# Edits to a minibinder against a Bacteroidota cyclic nucleotide-binding domain-containing protein

The target is a cyclic nucleotide-binding domain-containing protein from Bacteroidota.

Target sequence: MTMKIIDALRSLFSSSNQEEKPADERSYETHDKPVEMLRQLPWLSLLEEDVFQEVMAGFDCRIFPEGTTLLKEDDPDNGMFVIVSGKVKIEIRGITMNEVGAGSLIGEMSVLTGYPRSASVVAVTAVTVVWIESTTLKSIMKKSTELENSLWEFASKRFAMNLLGRKEPYSQWEQNIFIQWLASGEIKVPNENGWIDLEGKVGVLVTGTAAQHDGSTIVKSPITLTGTNYVFSKEARVFLREK

Starting binder sequence: MMTYKELVEKLKELLESGTKEEFKKFKNDWMWQHGYGYDYVDPEDQEDVDEMFDLFAELEEKFS

Predicted starting complex, target first:
């Protein structure tokens, strides 16, 4: 008797509040991908055509209504997306940190590093995106060193921009000068002995770990590197720029 | 661009003697002019960043 009443009430709430409607409030795949816009993105623009097409085949066009939470702070990664149209806000601890629109790549670092989502991403308008699942992206990256390197280069430079931009002396630089300086940086991986040459360079550990030469301290990403004599973990990626 | 220490000091100033209008202007200027990410924080900055967020939350409540 009690279970029947509960089921009836649940049915009533579902039926009366959500009349039979087309599924237009859910995302759909039927929207055409904006291939010309996507070709212009830094991490896609230099890919060989067959690699580019494999990434395009992995993208799924989705539409989200205003107010939808696309990513939630502290959730595990499940994919990344490019905004095709509309705007999202980036929230950390309930504070709006930024608003971004078309052309923005969102969620890449969580997919690349395996770290939890660092922010919530909420639609400020209706938003059209192209979404790619983590497993699909990682599969393409395993088959294509070109894609892996291109995406890591872009993401690591944006990551290094985030860490360095509010530190002296870079906080005092004109913004376009800082961005151009940062864009000339390199992303390095350690050699078979765990070495990267840091002499005369600014270093940012983007992912992985490093042991200082004295053997006493292990540092973990994310961190700016203050020395030159580190042994890096196998998976490490380091942004480097001449001082 | 303001360092995290400078942001914390400015937010403390706003909390002590700022107006709602001054806080709104600061948020807009900070959000609009600081297009860099904030996804990951250098450990040496973590304490200042945590304090920055606490102060933002307190100001949001005060001026809600």
């Amino acid at each position: 008797m009690t279970m029947k009443i509960i089921d009836a009430l649940r049915s009533l709430f579902s039926s009366s509040n959500q009349e039979e409607k087309p599924a237009d409030e859910r995302s759909y795949e039927t929207h055409d991908k904006p291939v010309e816009m996507l070709r212009q993105l830094p991490w896609l623009s230099l890919l060989e055509e067959d690699v580019f097409q494999e990434v395009m085949a992995g993208f799924d066009c989705r539409i989200f209504p205003e107010g939808t939470t696309l990513l939630k702070e502290d959730d595990p990664d499940n994919g990344m997306f490019v905004i095709v149209s509309g705007k999202v806000k980036i929230e950390i601890r309930g504070i709006t940190m930024n608003e971004v629109g078309a052309g923005s790549l969102i969620g890449e670092m969580s997919v690349l590093t395996g770290y939890p989502r660092s922010a919530s991403v909420v639609a400020v308008t209706a938003v059209t995106v192209v979404w790619i699942e983590s497993t699909t992206l990682k599969s393409i990256m395993k088959k294509s060193t070109e894609l892996e390197n291109s995406l890591w280069e872009f993401a690591s430079k944006r990551f290094a921009m985030n860490l360095l931009g509010r530190k002296e002396p870079y906080s005092q630089w004109e913004q376009n000068i800082f961005i151009q300086w940062l864009a000339s940086g390199e992303i390095k991986v350690p050699n078979e002995n765990g070495w990267i040459d840091l002499e005369g360079k600014v270093g940012v550990l983007v992912t992985g770990t490093a042991a200082q030469h004295d053997g006493s301290t292990i540092v973990k990403s994310p961190i700016t590197l203050t020395g030159t004599n580190y042994v890096f973990s196998k998976e490490a990626r380091v942004f480097l720029r001449e001082k | 661009m303001m360092t995290y220490k400078e942001l914390v000091e400015k937010l403390k100033e706003l909390l002590e003697s700022g107006t709602k209008e001054e806080f709104k202007k600061f948020k807009n200027d900070w959000m609009w002019q600081h297009g860099y990410g904030y996804d990951y924080v250098d450990p040496e900055d973590q304490e200042d960043v945590d304090e920055m967020f606490d102060l933002f939350a307190e100001l949001e409540e005060k001026f809600s």

All structures and binding outcomes described here are computational predictions, and none has been measured.

## Y4A

Binder Tyr4, which lies against target Arg166 in the first helix, becomes alanine. Predicted affinity is essentially unchanged, and the starting design is kept. Ala4 only grazes the arginine. Binder Met2 and Leu7 also lose their contacts with it, but binder Tyr38 moves onto it from target Ile92, which may compensate.

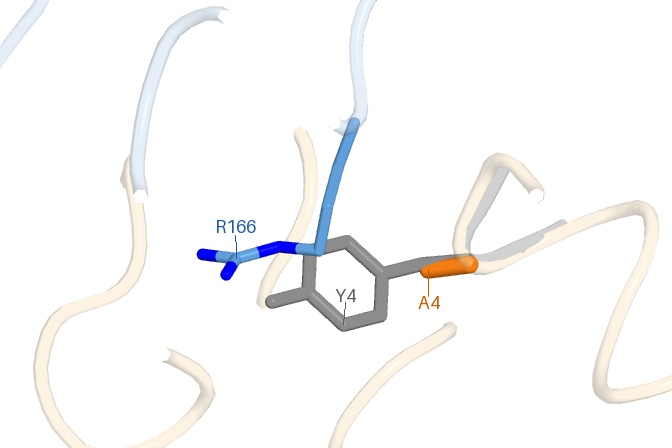
Y4A beside target Arg166, with the old side chain in gray, the new one in orange and target residues in blue. The close-ups each come from a single predicted structure, whose polar contacts are dashed; some don't hold up in repeat predictions, and the text doesn't count them.

## Y36F

This edit removes the hydroxyl from binder Tyr36, a loop residue that just brushes target Asn162. The mutant ranks level with the starting design and is set aside. Phe36 makes only glancing contact with target Asn162 and Arg166, so the hydroxyl seems to contribute little.

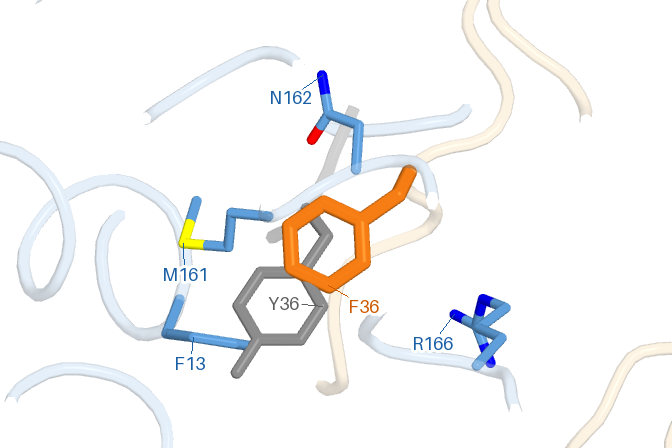
Y36F near target Phe13, Asn162 and Arg166, with the old binder superimposed on the new pose.

## T3Y and Q46Y

Tyrosines replace binder Thr3, loosely adjacent to target Arg166, Glu168 and Ser171, and binder Gln46, which skims target Arg93. Computed binding holds steady, and neither edit is kept. Tyr3 settles against target Arg166 and Ser171, while Tyr46 finds no lasting partner. Binder Met1 loses its contacts with the same patch, suggesting that one contact has been traded for another.

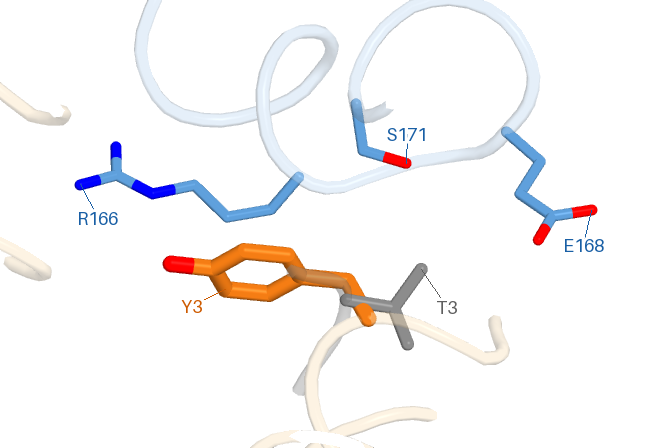
T3Y with target Arg166, Glu168 and Ser171.

## D42S and E60K

Binder loop residue Asp42 forms a salt bridge with target Lys167, rests on Ile223 and hydrogen-bonds to Thr224. It becomes serine, while binder Glu60, at the edge of target Ile95, becomes lysine. Predicted affinity falls, and the pair is dropped. The mutant cannot be placed reliably on the target. Removing a well-connected carboxylate is a plausible cause, but the two edits are not tested separately.

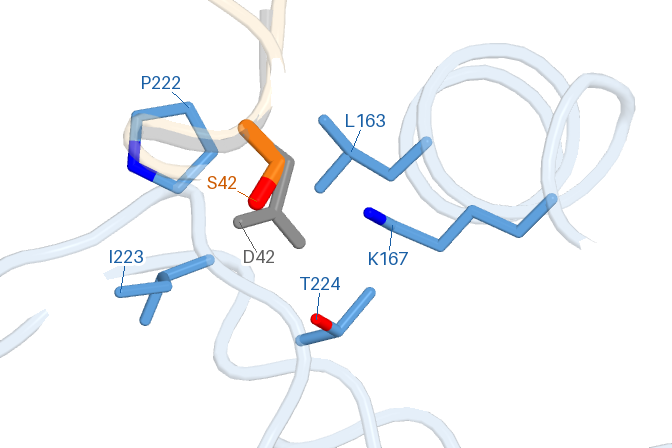
D42S with target Lys167, Ile223 and Thr224.

## F53H

Binder Phe53, in the third helix, covers target Ile92, Arg93, Ile95 and Met97. Changing it to histidine is expected to reduce affinity, so phenylalanine stays. His53 keeps most of these contacts but loses Ile95, and binder Tyr38 leaves target Ile92. A smaller, more polar ring probably suits this largely hydrophobic surface less well.

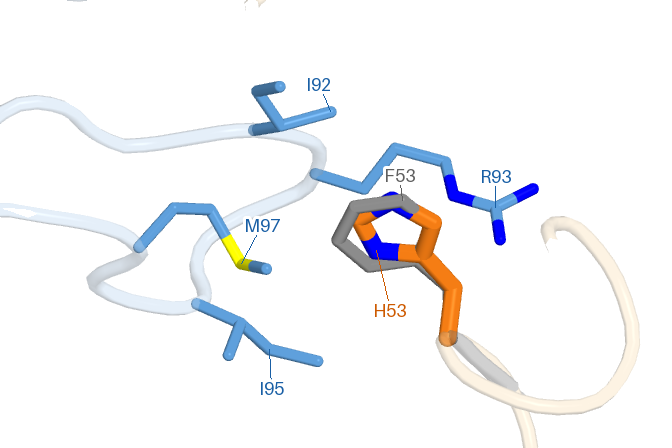
F53H against target Ile92, Arg93, Ile95 and Met97.

## G37M and A57T

Binder Gly37, in the loop after the second helix, lies lightly against target Asn162, and binder Ala57 grazes target Ile95. They become methionine and threonine, respectively. Predicted affinity rises, making this the best design so far. Met37 packs against target Phe13, whereas Thr57 remains marginal, and binder Tyr38 comes off target Ile92. Added hydrophobic contact from the loop could explain the gain, although neither edit can be credited alone.

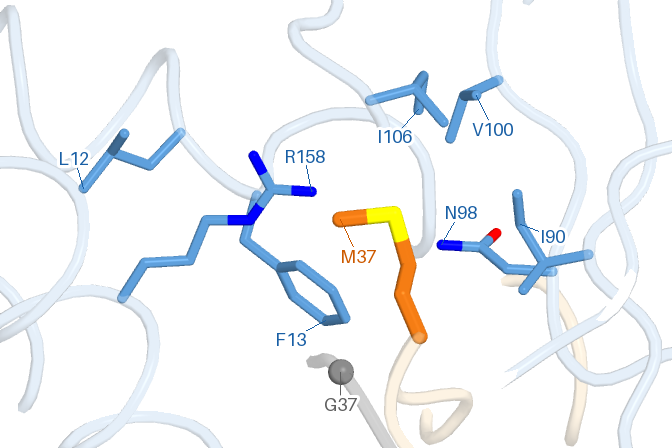
G37M among target Leu12, Phe13, Ile90 and Val100.

## Y38M

In the best design so far, binder Tyr38 hydrogen-bonds to target Glu108 and Arg158 and leans on Met109 and Asn162. With methionine in its place, computed binding is about the same, and the edit is not adopted. Met38 lies on target Ile92 and Met97 instead, while binder Trp32, His34 and Tyr36 pick up contacts. This repacking may offset the lost hydrogen bonds.

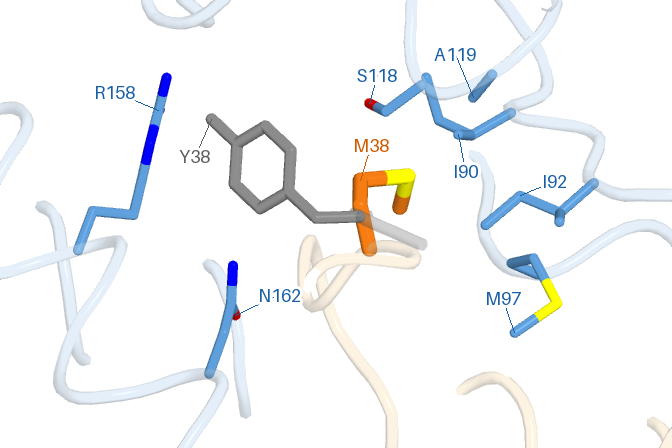
Y38M with target Ile92, Met97, Arg158 and Asn162.

## P43S

Binder Pro43 sits on target Ile223 at the start of the third helix and is changed to serine. The mutant ranks worse and is discarded. Ser43 hydrogen-bonds to the backbone of target Pro222, but the Ile223 packing goes, as does the salt bridge from binder Glu44 to target Lys167. Proline's rigid, nonpolar ring is probably worth more here than the new hydrogen bonds.

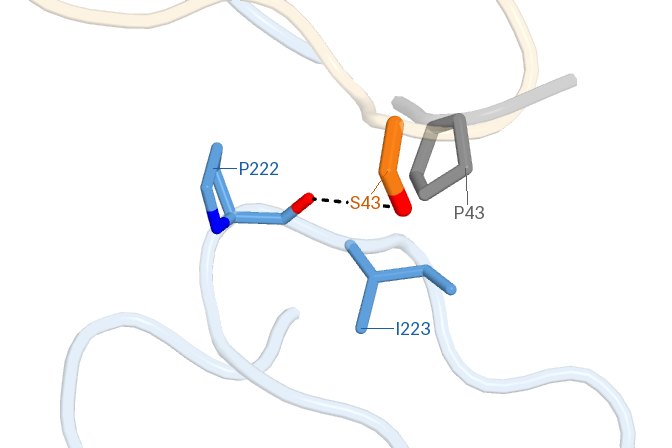
P43S beside target Pro222 and Ile223.

## Y36M

Binder Tyr36, now in slight contact with target Met97 and Asn162, becomes methionine. Predicted affinity shows no clear change, so tyrosine remains. Met36 reaches target Leu12 and Val100. The pairing is chemically sensible, and the contacts do not explain why it brings no gain.

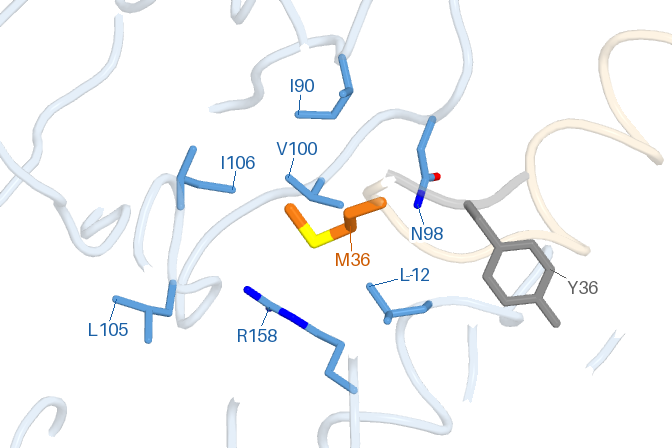
Y36M near target Leu12, Ile90, Val100 and Ile106.

## D39E and P43A

Binder loop residue Asp39 forms a salt bridge with target Arg93 and touches Ile92 and Ser118, close to the like-charged Glu73. It is lengthened to glutamate, and binder Pro43, on target Ile223, becomes alanine. Computed binding goes down, and both edits are dropped. Glu39 loses the salt bridge, and binder Tyr40 leaves target Pro222. Like serine before it, Ala43 exchanges the Ile223 packing for hydrogen bonding to the target backbone at Pro222. Either edit could be responsible.

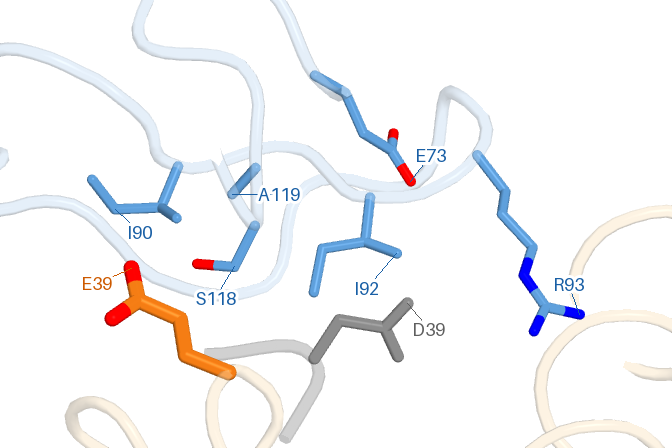
D39E with target Glu73, Ile92, Arg93 and Ser118.

## K27H

Binder Lys27, in the second helix, has no consistent contact with the target. Replacing it with histidine is expected to enhance affinity, and the mutant becomes the best design so far. His27 hydrogen-bonds to the backbone of target Thr96, although binder Leu7 slips off target Arg166. The shorter, less flexible side chain may be better placed to meet the edge of this target strand.

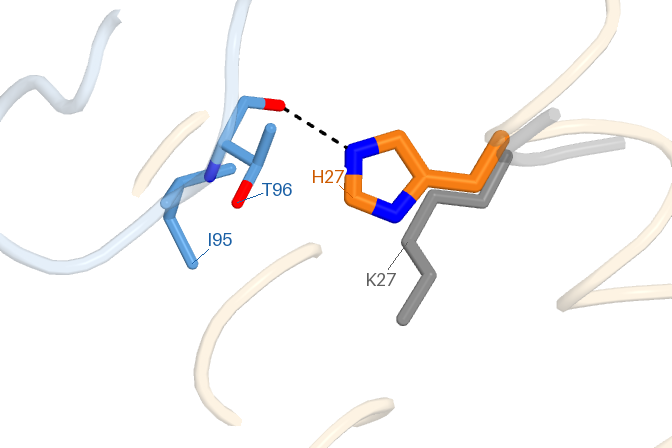
K27H beside target Ile95 and Thr96.

## E44A

Binder Glu44, salt-bridged to target Lys167 from the third helix, is trimmed to alanine. The mutant ranks alongside the best design so far and does not replace it. Ala44 makes no stable contact. The bridge may be redundant, since binder Asp42 and Asp45 also pair with that lysine.

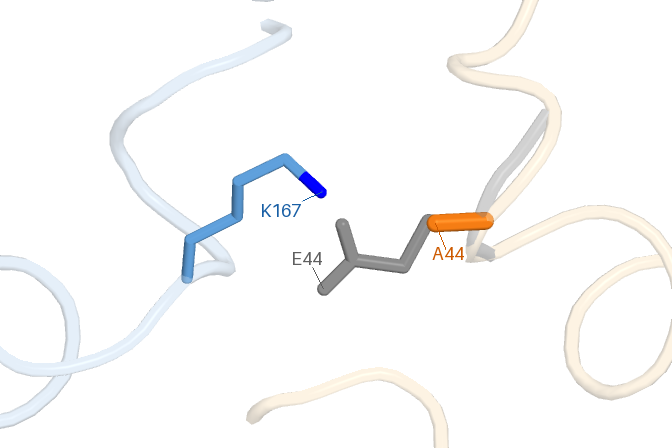
E44A near target Lys167.

## F53E

Glutamate replaces binder Phe53, the ring lying across target Ile92, Arg93, Ile95 and Met97. Predicted affinity falls sharply, and the edit is rejected. No dependable bound arrangement emerges. Despite the nearby arginine, a carboxylate would be costly to bury against these nonpolar side chains. Together with the histidine result, this suggests that the position needs hydrophobic bulk.

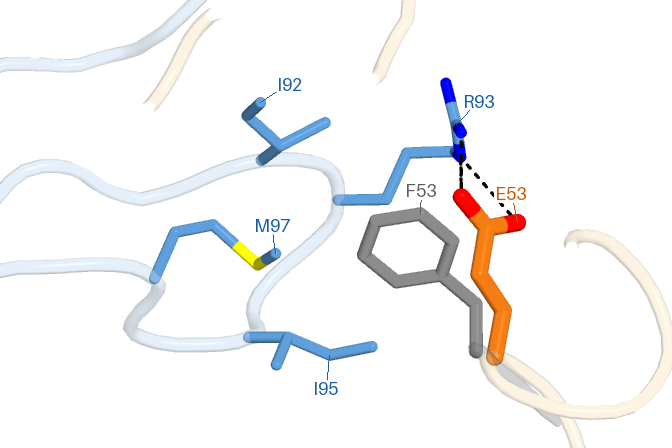
F53E with target Ile92, Arg93, Ile95 and Met97.

## W30Q

Binder Trp30, which rests on target Met97 from the second helix, becomes glutamine. Predicted affinity increases, and this mutant is now the best design so far. Gln30 hydrogen-bonds to target Arg166 through both its side chain and its backbone. Binder Leu7 returns to that arginine, binder Asp39 gains a salt bridge to target Arg93, and binder Asp42 packs against target Thr224, while binder Tyr40 leaves target Met109. A slimmer, polar residue may both suit the arginine and let the binder seat better.

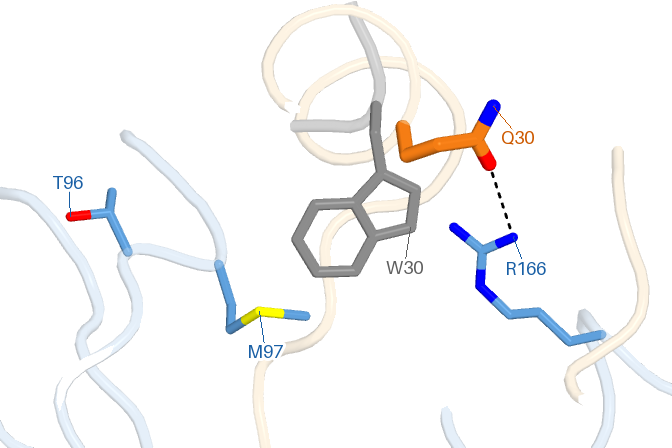
W30Q with target Thr96, Met97 and Arg166.

## T3S and Y36V

Binder Thr3, on the fringe of target Arg166, Glu168 and Ser171, becomes serine. Binder Tyr36, now packed on target Ile92 and Met97, becomes valine. Computed binding hardly moves, and the pair is not carried forward. Ser3 stays peripheral, while Val36 meets target Ile90, Ile106 and Arg158 and makes a backbone hydrogen bond to Asn162. Binder Met1 loses target Phe13. Once again, the loop appears to accommodate a different side chain without net benefit.

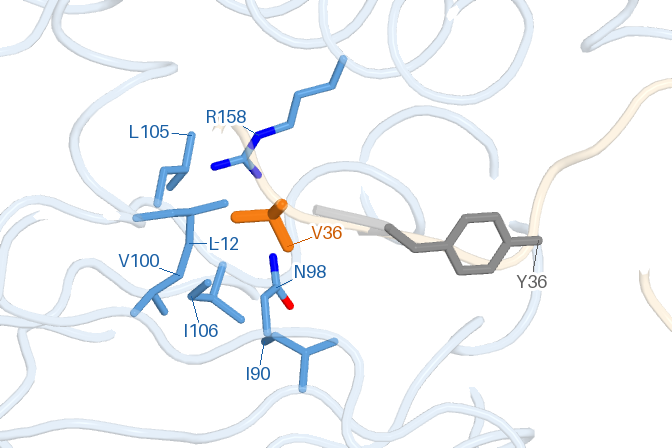
Y36V near target Ile90, Ile106 and Arg158, with the old binder superimposed on the new pose.

## H34N

Asparagine replaces binder His34, a loop residue stacked against target Arg166. Predicted affinity decreases, so histidine is retained. Asn34 hydrogen-bonds to the arginine, but binder Gln30 loses its side-chain bond to it, and binder Met37 and Tyr38 lose their backbone bonds to target Asn162. The histidine ring may help hold the loop in position for these interactions.

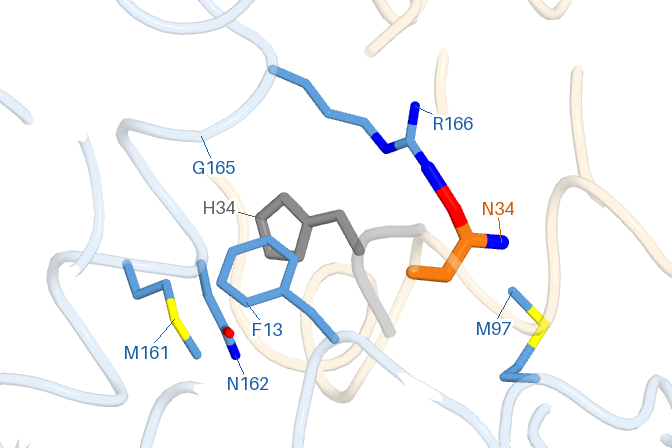
H34N with target Asn162, Gly165 and Arg166.

## The design with K27H, W30Q, G37M and A57T

The best design overall carries these four edits. It ranks far better than the starting design, and its interface is predicted with confidence.

Final binder sequence: MMTYKELVEKLKELLESGTKEEFKKFHNDQMWQHGYMYDYVDPEDQEDVDEMFDLFTELEEKFS

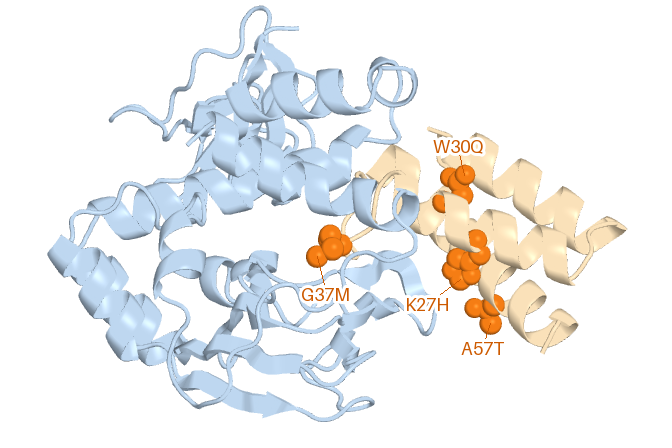
The whole final complex, with the target in pale blue, the binder in pale orange and the side chains that differ from the start as orange spheres.

## What the predictions favor against this target

The clearest predicted preference is for a large hydrophobic side chain at binder position 53, covering target Ile92, Ile95 and Met97. Binder Pro43 is likewise favored against target Ile223. Binder Met37, which in the final model lies on target Leu12, Ile90 and Asn98, adds nonpolar contact, though its benefit is seen only together with Thr57.

Among polar contacts, the predictions favor binder His27 at the backbone of target Thr96, and binder Gln30 with the His34 ring at target Arg166. Binder Asp39 and Asp42, paired with target Arg93 and Lys167 respectively, look worth keeping, with the caveat that each is changed only alongside another edit. Binder positions 3, 4, 36, 38, 44 and 46 tolerate the edits tried without a predicted gain.

The predictions argue against polar or charged residues at binder position 53. They also disfavor giving up the ring of binder Pro43 or His34 for a small hydrogen-bonding side chain, whose new bonds come with lost contacts nearby.